Researcher: The target is transcription factor Pcc1 from Methanotorris: MKVRFKMNIPSKEEICESLKVDNTSEGIIIKVNCKQNNMEVYIETHSIGSLKNALDDLFVNYSMGESIVKIARD

The starting antibody Fv is: VH: QVQLQQSGAELVRPGTSVKVSCKASGYNFTRKLMQWIKQRPGQGLEWIGVILPFDNSPDYNANFKGKATLTADKSSSIVYMQLSSLTSDDSAVYFCARAGDGDLGGLEYWGQGTTLTVSS VL: DVVMTQTPLSLPVSLGDQASISCSSSQSLLDSKGNNQLHWYLQKPGQSPKLLIYKASNRASGVPDRFSGSGSGTYFTLKISRVEAEDLGVYFCSQDNQVPPTFGGGTKLEIK

Predicted complex (target, then binder):
């Protein structure tokens, strides 16, 4: 059995492109598709733990990208 | 402090539906998975499903597809679980729970539980 | 689904005794990073489960060092070196290495 999550994150294209990943390892699929002001994320795993780790990593890196852009505007 | 506060006990009749709530505080609600666990009296624990509040993306244990529906309200930081077509088998305590931060495993944060009694 | 089997079902003890609870799984709980995705919880009457041990051997925050977990793959053990009154209740093992996450049937730790 697999868990599959598909979500959309509002995102500036430069942040999305810095996070763009096409990582396929044994049992885990992570795909990021960047559209204007939108990041489409697909995650497929066999475990909730792997899903949690993938989401945690994604949101940490997304937050870092936002902070860098905010600092540069100041 | 991470806190999960659940709605109160429910006494309902068979064939009806019920909606249990879990209000989260102390963390970024939209970015963490919320899981739901069923415990019948004298029985073990059973995983119902999971939701990511960010995009209202649920996934379910096959045993609960068609029985449970998970939704999230980002503005209030509440996850809801609706149980439909209730029978006596649905009488249980229901918990919402969240995994720990970082490399921590397992379910570190639990709501206090909601007792559901389905009586004819 | 991964079947989790706990033994014993009931474990009567005197305060100060050592207690040992076993959990086995129908599949290996080692993930690709070498972590055992096996967790232990204590549930006291009328309360939510409390995480004690995560990833087989790591104590959760605030858990006394008289609790220890060990094991790998398909067989795991929780030990309590000196049982105190606050340790009484039902212990559950759990796996989240495979969907759906599953739980053992529980072990009731109680006074003789």
């Amino acid at each position: 059995m697999k868990v599959r999550f598909k979500m959309n994150i509002p995102s500036k294209e430069e942040i999305c492109e810095s996070l763009k990943v096409d990582n396929t390892s044994e049992g885990i699929i992570i795909k990021v598709n960047c559209k204007q002001n939108n990041m489409e994320v697909y995650i497929e795993t066999h475990s909730i733990g792997s899903l949690k780790n993938a989401l945690d990593d994604l949101f940490v890196n997304y937050s870092m990208g936002e902070s860098i852009v905010k600092i540069a505007r100041d | 402090q991470v806190q999960l506060q659940q709605s109160g006990a429910e006494l309902v009749r068979p064939g009806t539906s019920v909606k249990v709530s879990c209000k989260a505080s102390g963390y970024n609600f939209t970015r963490k998975l919320m899981q739901w666990i069923k415990q019948r009296p004298g029985q073990g624990l059973e995983w119902i499903g999971v939701i990511l509040p960010f995009d209202n993306s649920p996934d379910y244990n096959a045993n609960f597809k068609g029985k449970a529906t998970l939704t999230a309200d980002k503005s209030s930081s509440i996850v809801y679980m609706q149980l439909s077509s209730l029978t006596s088998d649905d009488s249980a305590v229901y918990f919402c729970a969240r995994a720990g931060d970082g490399d921590l495993g397992g379910l570190e944060y639990w709501g206090q539980g909601t007792t559901l009694t389905v009586s004819s | 689904d991964v079947v989790m089997t706990q033994t014993p079902l009931s474990l009567p003890v005197s305060l100060g005794d050592q207690a040992s609870i076993s959990c086995s799984s129908s599949q290996s709980l080692l993930d690709s990073k070498g972590n055992n995705q096996l967790h232990w919880y204590l549930q006291k009457p009328g309360q939510s489960p409390k995480l004690l041990i995560y990833k087989a051997s790591n104590r959760a925050s605030g858990v006394p060092d008289r609790f220890s977990g060990s094991g790998s793959g398909t067989y795991f053990t929780l030990k309590i070196s000196r049982v105190e009154a606050e340790d009484l209740g039902v212990y559950f093992c759990s796996q989240d290495n495979q969907v759906p996450p599953t739980f053992g049937g529980g072990t009731k730790l109680e006074i003789k």

Modeller: Every structure and outcome here is an unverified prediction, computed rather than measured.

Researcher: With H: and L: marking the binder's heavy and light chains, each numbered sequentially, report the expected binding of H:Leu33→Lys + H:Leu52→Phe relative to the starting design, our incumbent.

Modeller: Likely far weaker, so the incumbent stays. H:Leu33, in CDR-H1, nestles against the target's Phe5, Leu51, Lys52 and Leu55, while H:Leu52, in CDR-H2, meets its Phe5, Met7 and Leu55. The candidate has no reliable bound structure. Lysine may bury a charge in this largely hydrophobic patch, and phenylalanine may crowd it.

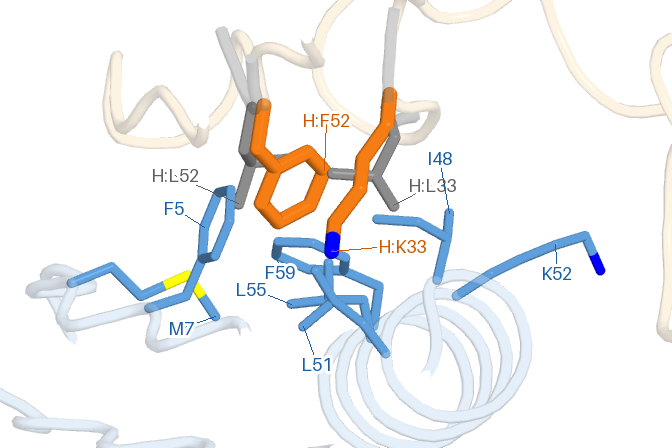
H:Leu33→Lys + H:Leu52→Phe is overlaid on the incumbent's pose, with old side chains gray, new ones orange and target residues, including Phe5, Met7 and Leu55, blue. Dashes in these pictures mark polar contacts in a single prediction; only those that persist from model to model count as bonds in the text.

Researcher: How does H:Ser57→Thr + H:Ala99→Leu compare with the incumbent in affinity?

Modeller: It is predicted to outperform it, and both edits are kept. In CDR-H3, H:Ala99 touches only target Lys52, whereas leucine also reaches Ile48. H:Thr57 keeps serine's contact with Phe5 but loses its hydrogen bond to the Lys6 backbone. Elsewhere, H:Gly100 loses its backbone bond to Lys52, and L:Pro100 gains contact with Met1. Added nonpolar contact plausibly outweighs the lost bonds, though neither edit can be credited alone.

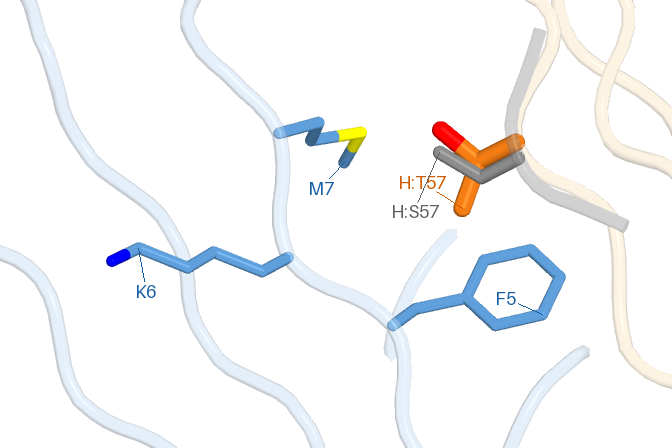
H:Ser57→Thr is shown with target Phe5, Lys6 and Met7.

Researcher: If L:Leu30→Val goes in, is the complex more or less stable?

Modeller: About equally stable in the prediction, so leucine stays. Neither side chain at this CDR-L1 position keeps in contact with the target, which probably explains why shortening it matters little.

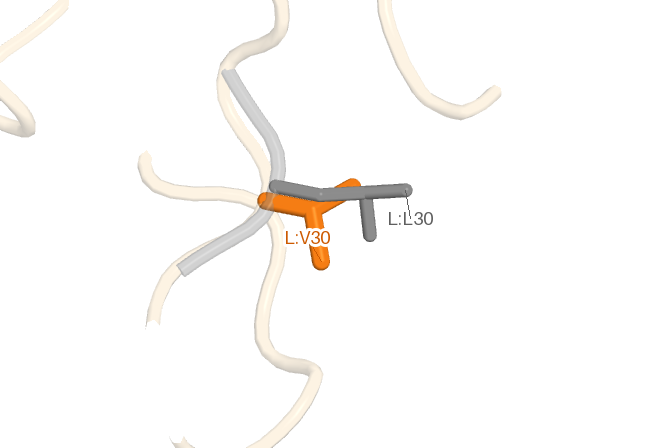
L:Leu30→Val is shown, with no target residue near enough to draw.

Researcher: I need a binder at least as good as the incumbent. Does H:Phe54→Leu clear that bar?

Modeller: Yes, it is expected to roughly match the incumbent, without replacing it. Both side chains at this CDR-H2 position lie against target Ile9 and Phe59, suggesting that hydrophobic bulk serves here without an aromatic ring.

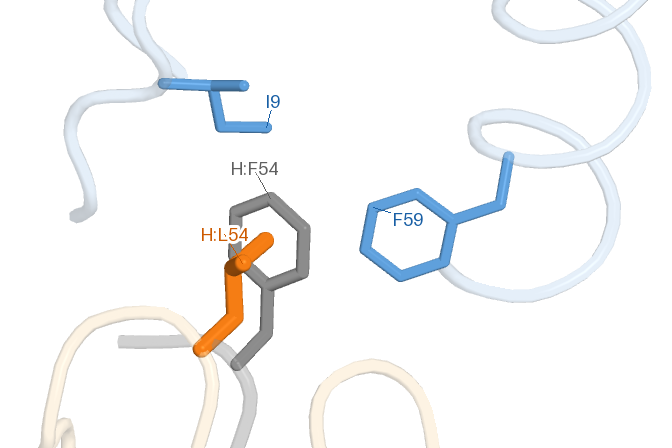
H:Phe54→Leu is shown with target Ile9 and Phe59.

Researcher: Report the expected binding of H:Pro58→Tyr + L:Val99→Gly.

Modeller: Likely impaired, and neither edit is kept. L:Val99, in CDR-L3, fits among target Met1, Val3, His46, Ser47 and Ile48. Glycine retains only the backbone hydrogen bond to His46. H:Asp59 also loses its contact with Val3 and its bond to the Arg4 backbone, although H:Trp47 picks up Met1. Proline and tyrosine at H:58 both merely graze Phe5, so the missing valine side chain is my main suspect.

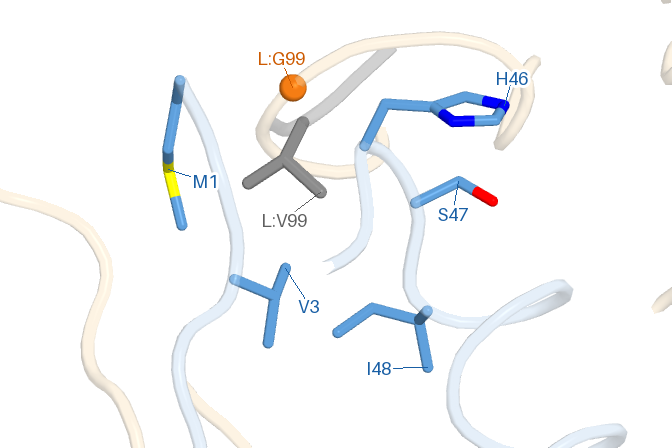
L:Val99→Gly is shown with target Met1, Val3, His46, Ser47 and Ile48.

Researcher: How does the affinity of H:Leu33→Phe + H:Val50→Ile compare?

Modeller: It is predicted to fall far short, leaving the incumbent in place. H:Leu33 sits between target Phe5 and the helix bearing Leu51 and Leu55, and H:Val50, in CDR-H2, touches Phe5 and Ile48. No dependable binding arrangement emerges for the candidate. Both replacements are hydrophobic but larger, so together they may overfill a snug site.

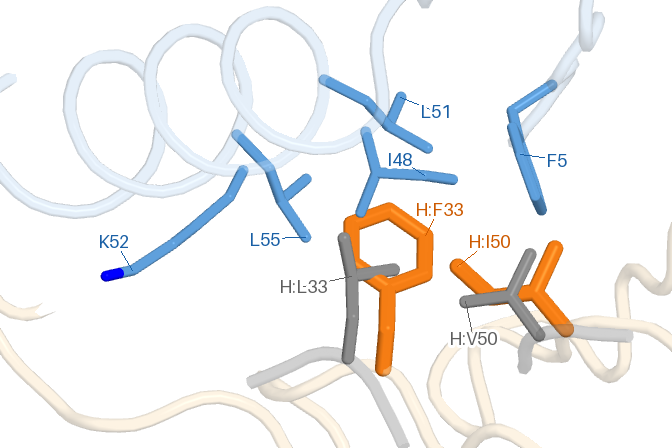
H:Leu33→Phe + H:Val50→Ile is shown with target Phe5, Ile48, Leu51, Lys52 and Leu55.

Researcher: Would H:Leu99→Ile + H:Asp101→Tyr make the complex more or less stable?

Modeller: Much less stable, as computed, so both are dropped. H:Leu99 rests against target Ile48 and Lys52, while H:Asp101 only brushes Lys52. The candidate cannot be placed with confidence. Isoleucine branches closer to the backbone and may fit CDR-H3 poorly, or tyrosine may cost a useful negative charge near the lysine.

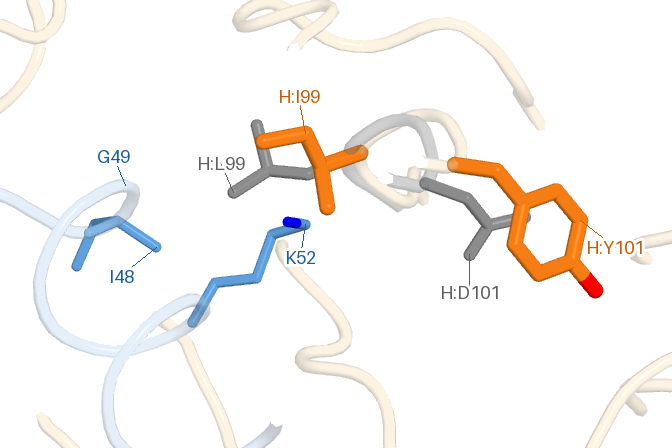
H:Leu99→Ile + H:Asp101→Tyr is overlaid on the incumbent's pose beside target Ile48, Gly49 and Lys52.

Researcher: Is H:Gly102→Leu + L:Pro100→Ser at least as good as the incumbent?

Modeller: No, its predicted binding is far poorer, and it is set aside. H:Gly102 hydrogen-bonds through its backbone to target Lys52, and L:Pro100 touches Met1. The candidate's position on the target is uncertain. Glycine allows backbone angles that leucine disfavors, and proline restrains a loop more than serine does, so either CDR3 might lose its shape.

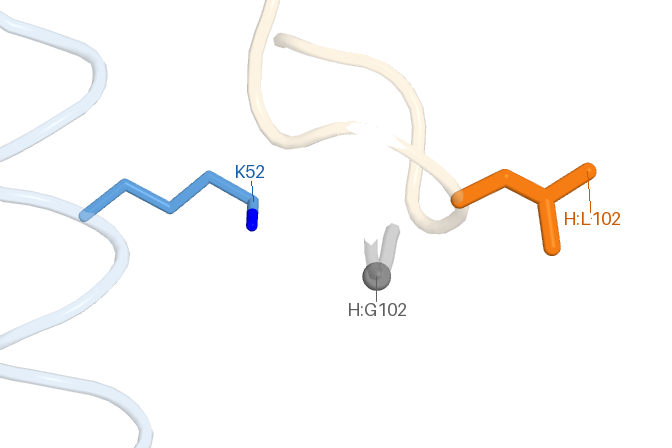
H:Gly102→Leu is overlaid on the incumbent's pose beside target Lys52.

Researcher: What is the expected binding outcome of H:Asn56→Gly + H:Pro58→Ala?

Modeller: Likely improved, and this candidate becomes the incumbent. H:56 has no lasting target contact before or after, and alanine at H:58 skims Phe5 just as proline does. The contacts don't explain the gain. Perhaps a more flexible CDR-H2 settles more easily against the target's strand.

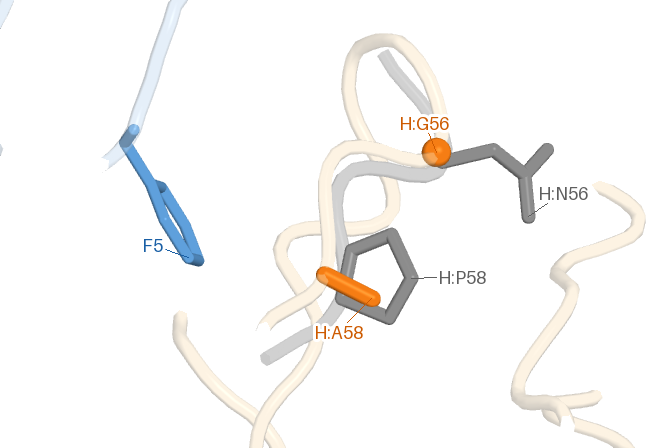
H:Asn56→Gly + H:Pro58→Ala is shown with target Phe5.

Researcher: How does H:Asp55→Ala compare in affinity?

Modeller: It comes out ahead in the prediction and is carried forward. In CDR-H2, H:Asp55 touches target Met7 and hydrogen-bonds to the Asn8 backbone. Alanine keeps the Met7 contact and gives up the bond. I infer that stripping water from a carboxylate beside methionine costs more than that bond repays.

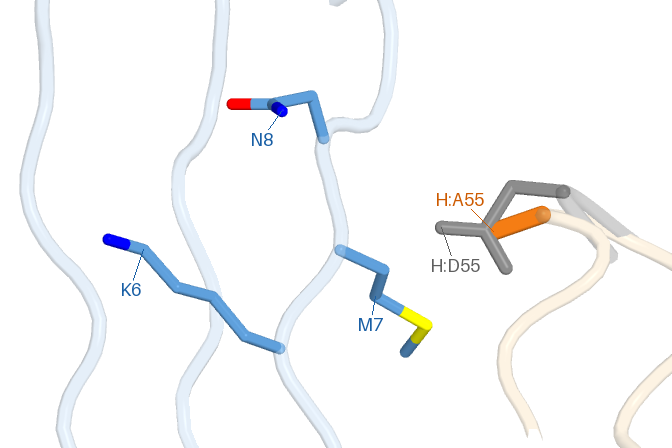
H:Asp55→Ala is shown with target Lys6, Met7 and Asn8.

Researcher: With H:Asp59→Gly, is the complex more or less stable?

Modeller: Far less stable, as modelled, so aspartate stays. H:Asp59 lies against target Val3 and hydrogen-bonds to the Arg4 backbone, and the candidate has no trustworthy docked structure. Glycine removes the side chain and may also loosen the binder's strand at the end of CDR-H2. Unlike H:Asp55, this aspartate appears to be an anchor.

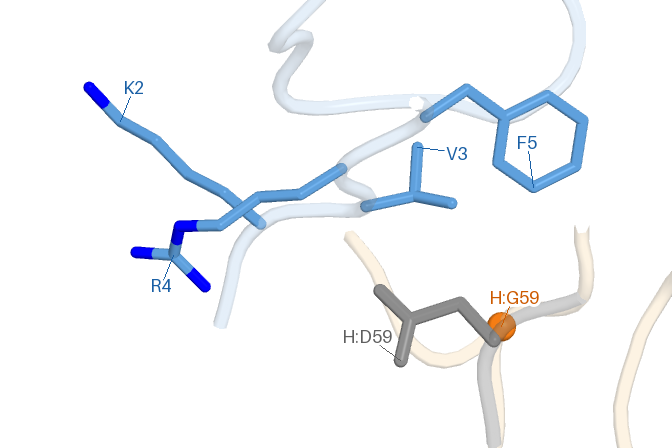
H:Asp59→Gly is overlaid on the incumbent's pose beside target Lys2, Val3, Arg4 and Phe5.

Researcher: Does H:Thr30→Pro meet the incumbent's standard?

Modeller: Yes, predicted binding is about level, and the incumbent remains. Neither residue engages the target consistently, and CDR-H1 apparently tolerates proline's stiffer backbone here.

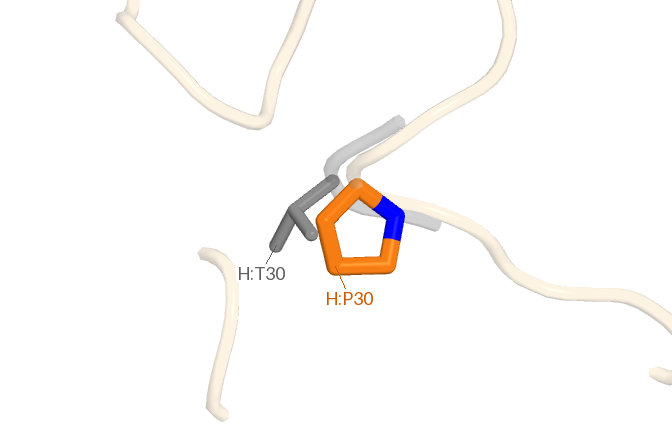
H:Thr30→Pro is shown, with no target residue within drawing range.

Researcher: Report the expected binding of H:Phe54→Lys + L:Pro100→Trp.

Modeller: Likely severely impaired, so neither is adopted. H:Phe54 covers target Ile9 and Phe59, and L:Pro100 meets Met1. The candidate yields no convincing complex. Lysine would bring charge to a spot that accepts phenylalanine or leucine, while tryptophan could crowd or reshape CDR-L3. Either could be responsible.

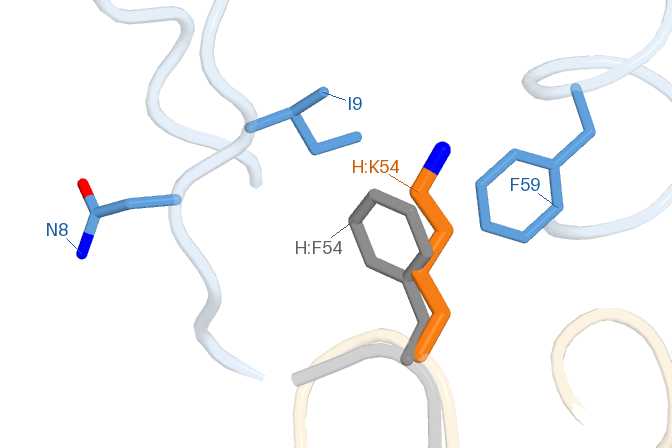
H:Phe54→Lys is overlaid on the incumbent's pose beside target Asn8, Ile9 and Phe59.

Researcher: Where does H:Phe54→Leu + H:Gly100→Asn stand in affinity against the incumbent?

Modeller: It is predicted to bind better and takes over as the incumbent. H:Leu54 preserves the contacts with target Ile9 and Phe59, and asparagine at H:100, like glycine, hardly reaches Lys52. The leucine alone was neutral earlier, which hints at the asparagine, but CDR-H2 has changed since then. The contacts offer no explanation.

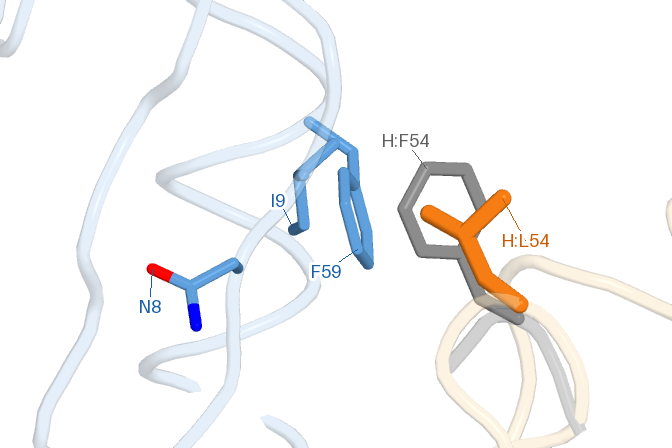
H:Phe54→Leu is shown with target Asn8, Ile9 and Phe59.

Researcher: Would H:Arg31→Val + H:Leu54→Gly leave the complex more or less stable?

Modeller: Less stable, by prediction, so the incumbent holds. H:Arg31, in CDR-H1, leans on target Phe59 and hydrogen-bonds to Ser63. Valine keeps the Phe59 contact but cannot make that bond, and H:Gly54 no longer holds Ile9 or Phe59. Both losses plausibly weaken this end of the interface.

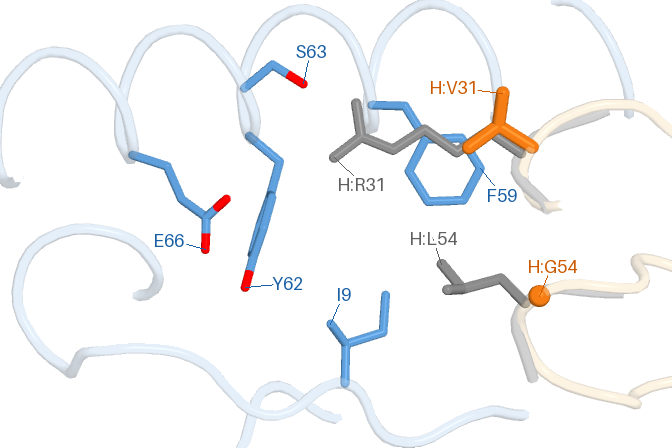
H:Arg31→Val + H:Leu54→Gly is shown with target Ile9, Phe59, Tyr62, Ser63 and Glu66.

Researcher: Which design is best overall?

Modeller: The incumbent, which carries H:Phe54→Leu + H:Asp55→Ala + H:Asn56→Gly + H:Ser57→Thr + H:Pro58→Ala + H:Ala99→Leu + H:Gly100→Asn. It is predicted to bind far better than the starting design, with a confidently modelled interface.

Its sequence is: VH: QVQLQQSGAELVRPGTSVKVSCKASGYNFTRKLMQWIKQRPGQGLEWIGVILPLAGTADYNANFKGKATLTADKSSSIVYMQLSSLTSDDSAVYFCARLNDGDLGGLEYWGQGTTLTVSS VL: DVVMTQTPLSLPVSLGDQASISCSSSQSLLDSKGNNQLHWYLQKPGQSPKLLIYKASNRASGVPDRFSGSGSGTYFTLKISRVEAEDLGVYFCSQDNQVPPTFGGGTKLEIK

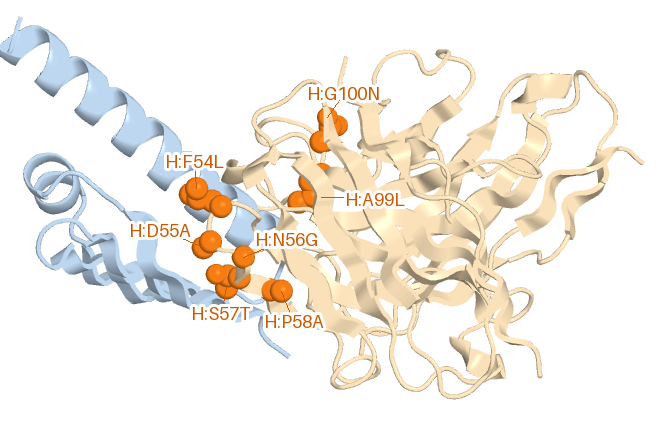
The whole final complex has the target pale blue, the binder pale orange and side chains that differ from the start as orange spheres.

Researcher: What does this target want from a binder?

Modeller: The predictions favor closely fitting hydrophobic side chains across its strand residues Val3, Phe5, Met7 and Ile9 and its helix residues Ile48, Leu51, Leu55 and Phe59. H:Leu33, H:Val50 and H:Leu52 cover the middle, and leucine or phenylalanine suits H:54. H:Leu99, H:Trp47 and L:Val99 surround Ile48, with L:Pro100 beside Met1. Small, uncharged H:Ala55 and H:Thr57 lie along Met7.

The favored design also retains polar anchors: H:Asp59 to the target's Arg4 backbone, H:Arg31 to Ser63, H:Lys32 in a salt bridge with Asp56, and backbone bonds from H:Gly102 to Lys52 and from L:Val99 to His46. Not every hydrogen bond is worth keeping, as H:Asp55→Ala suggests.

The predictions argue against charge or extra bulk in the hydrophobic middle, cutting contact side chains back to glycine, and replacing H:Gly102 or L:Pro100. Most of those warnings come from paired edits, so they are less certain for any single position.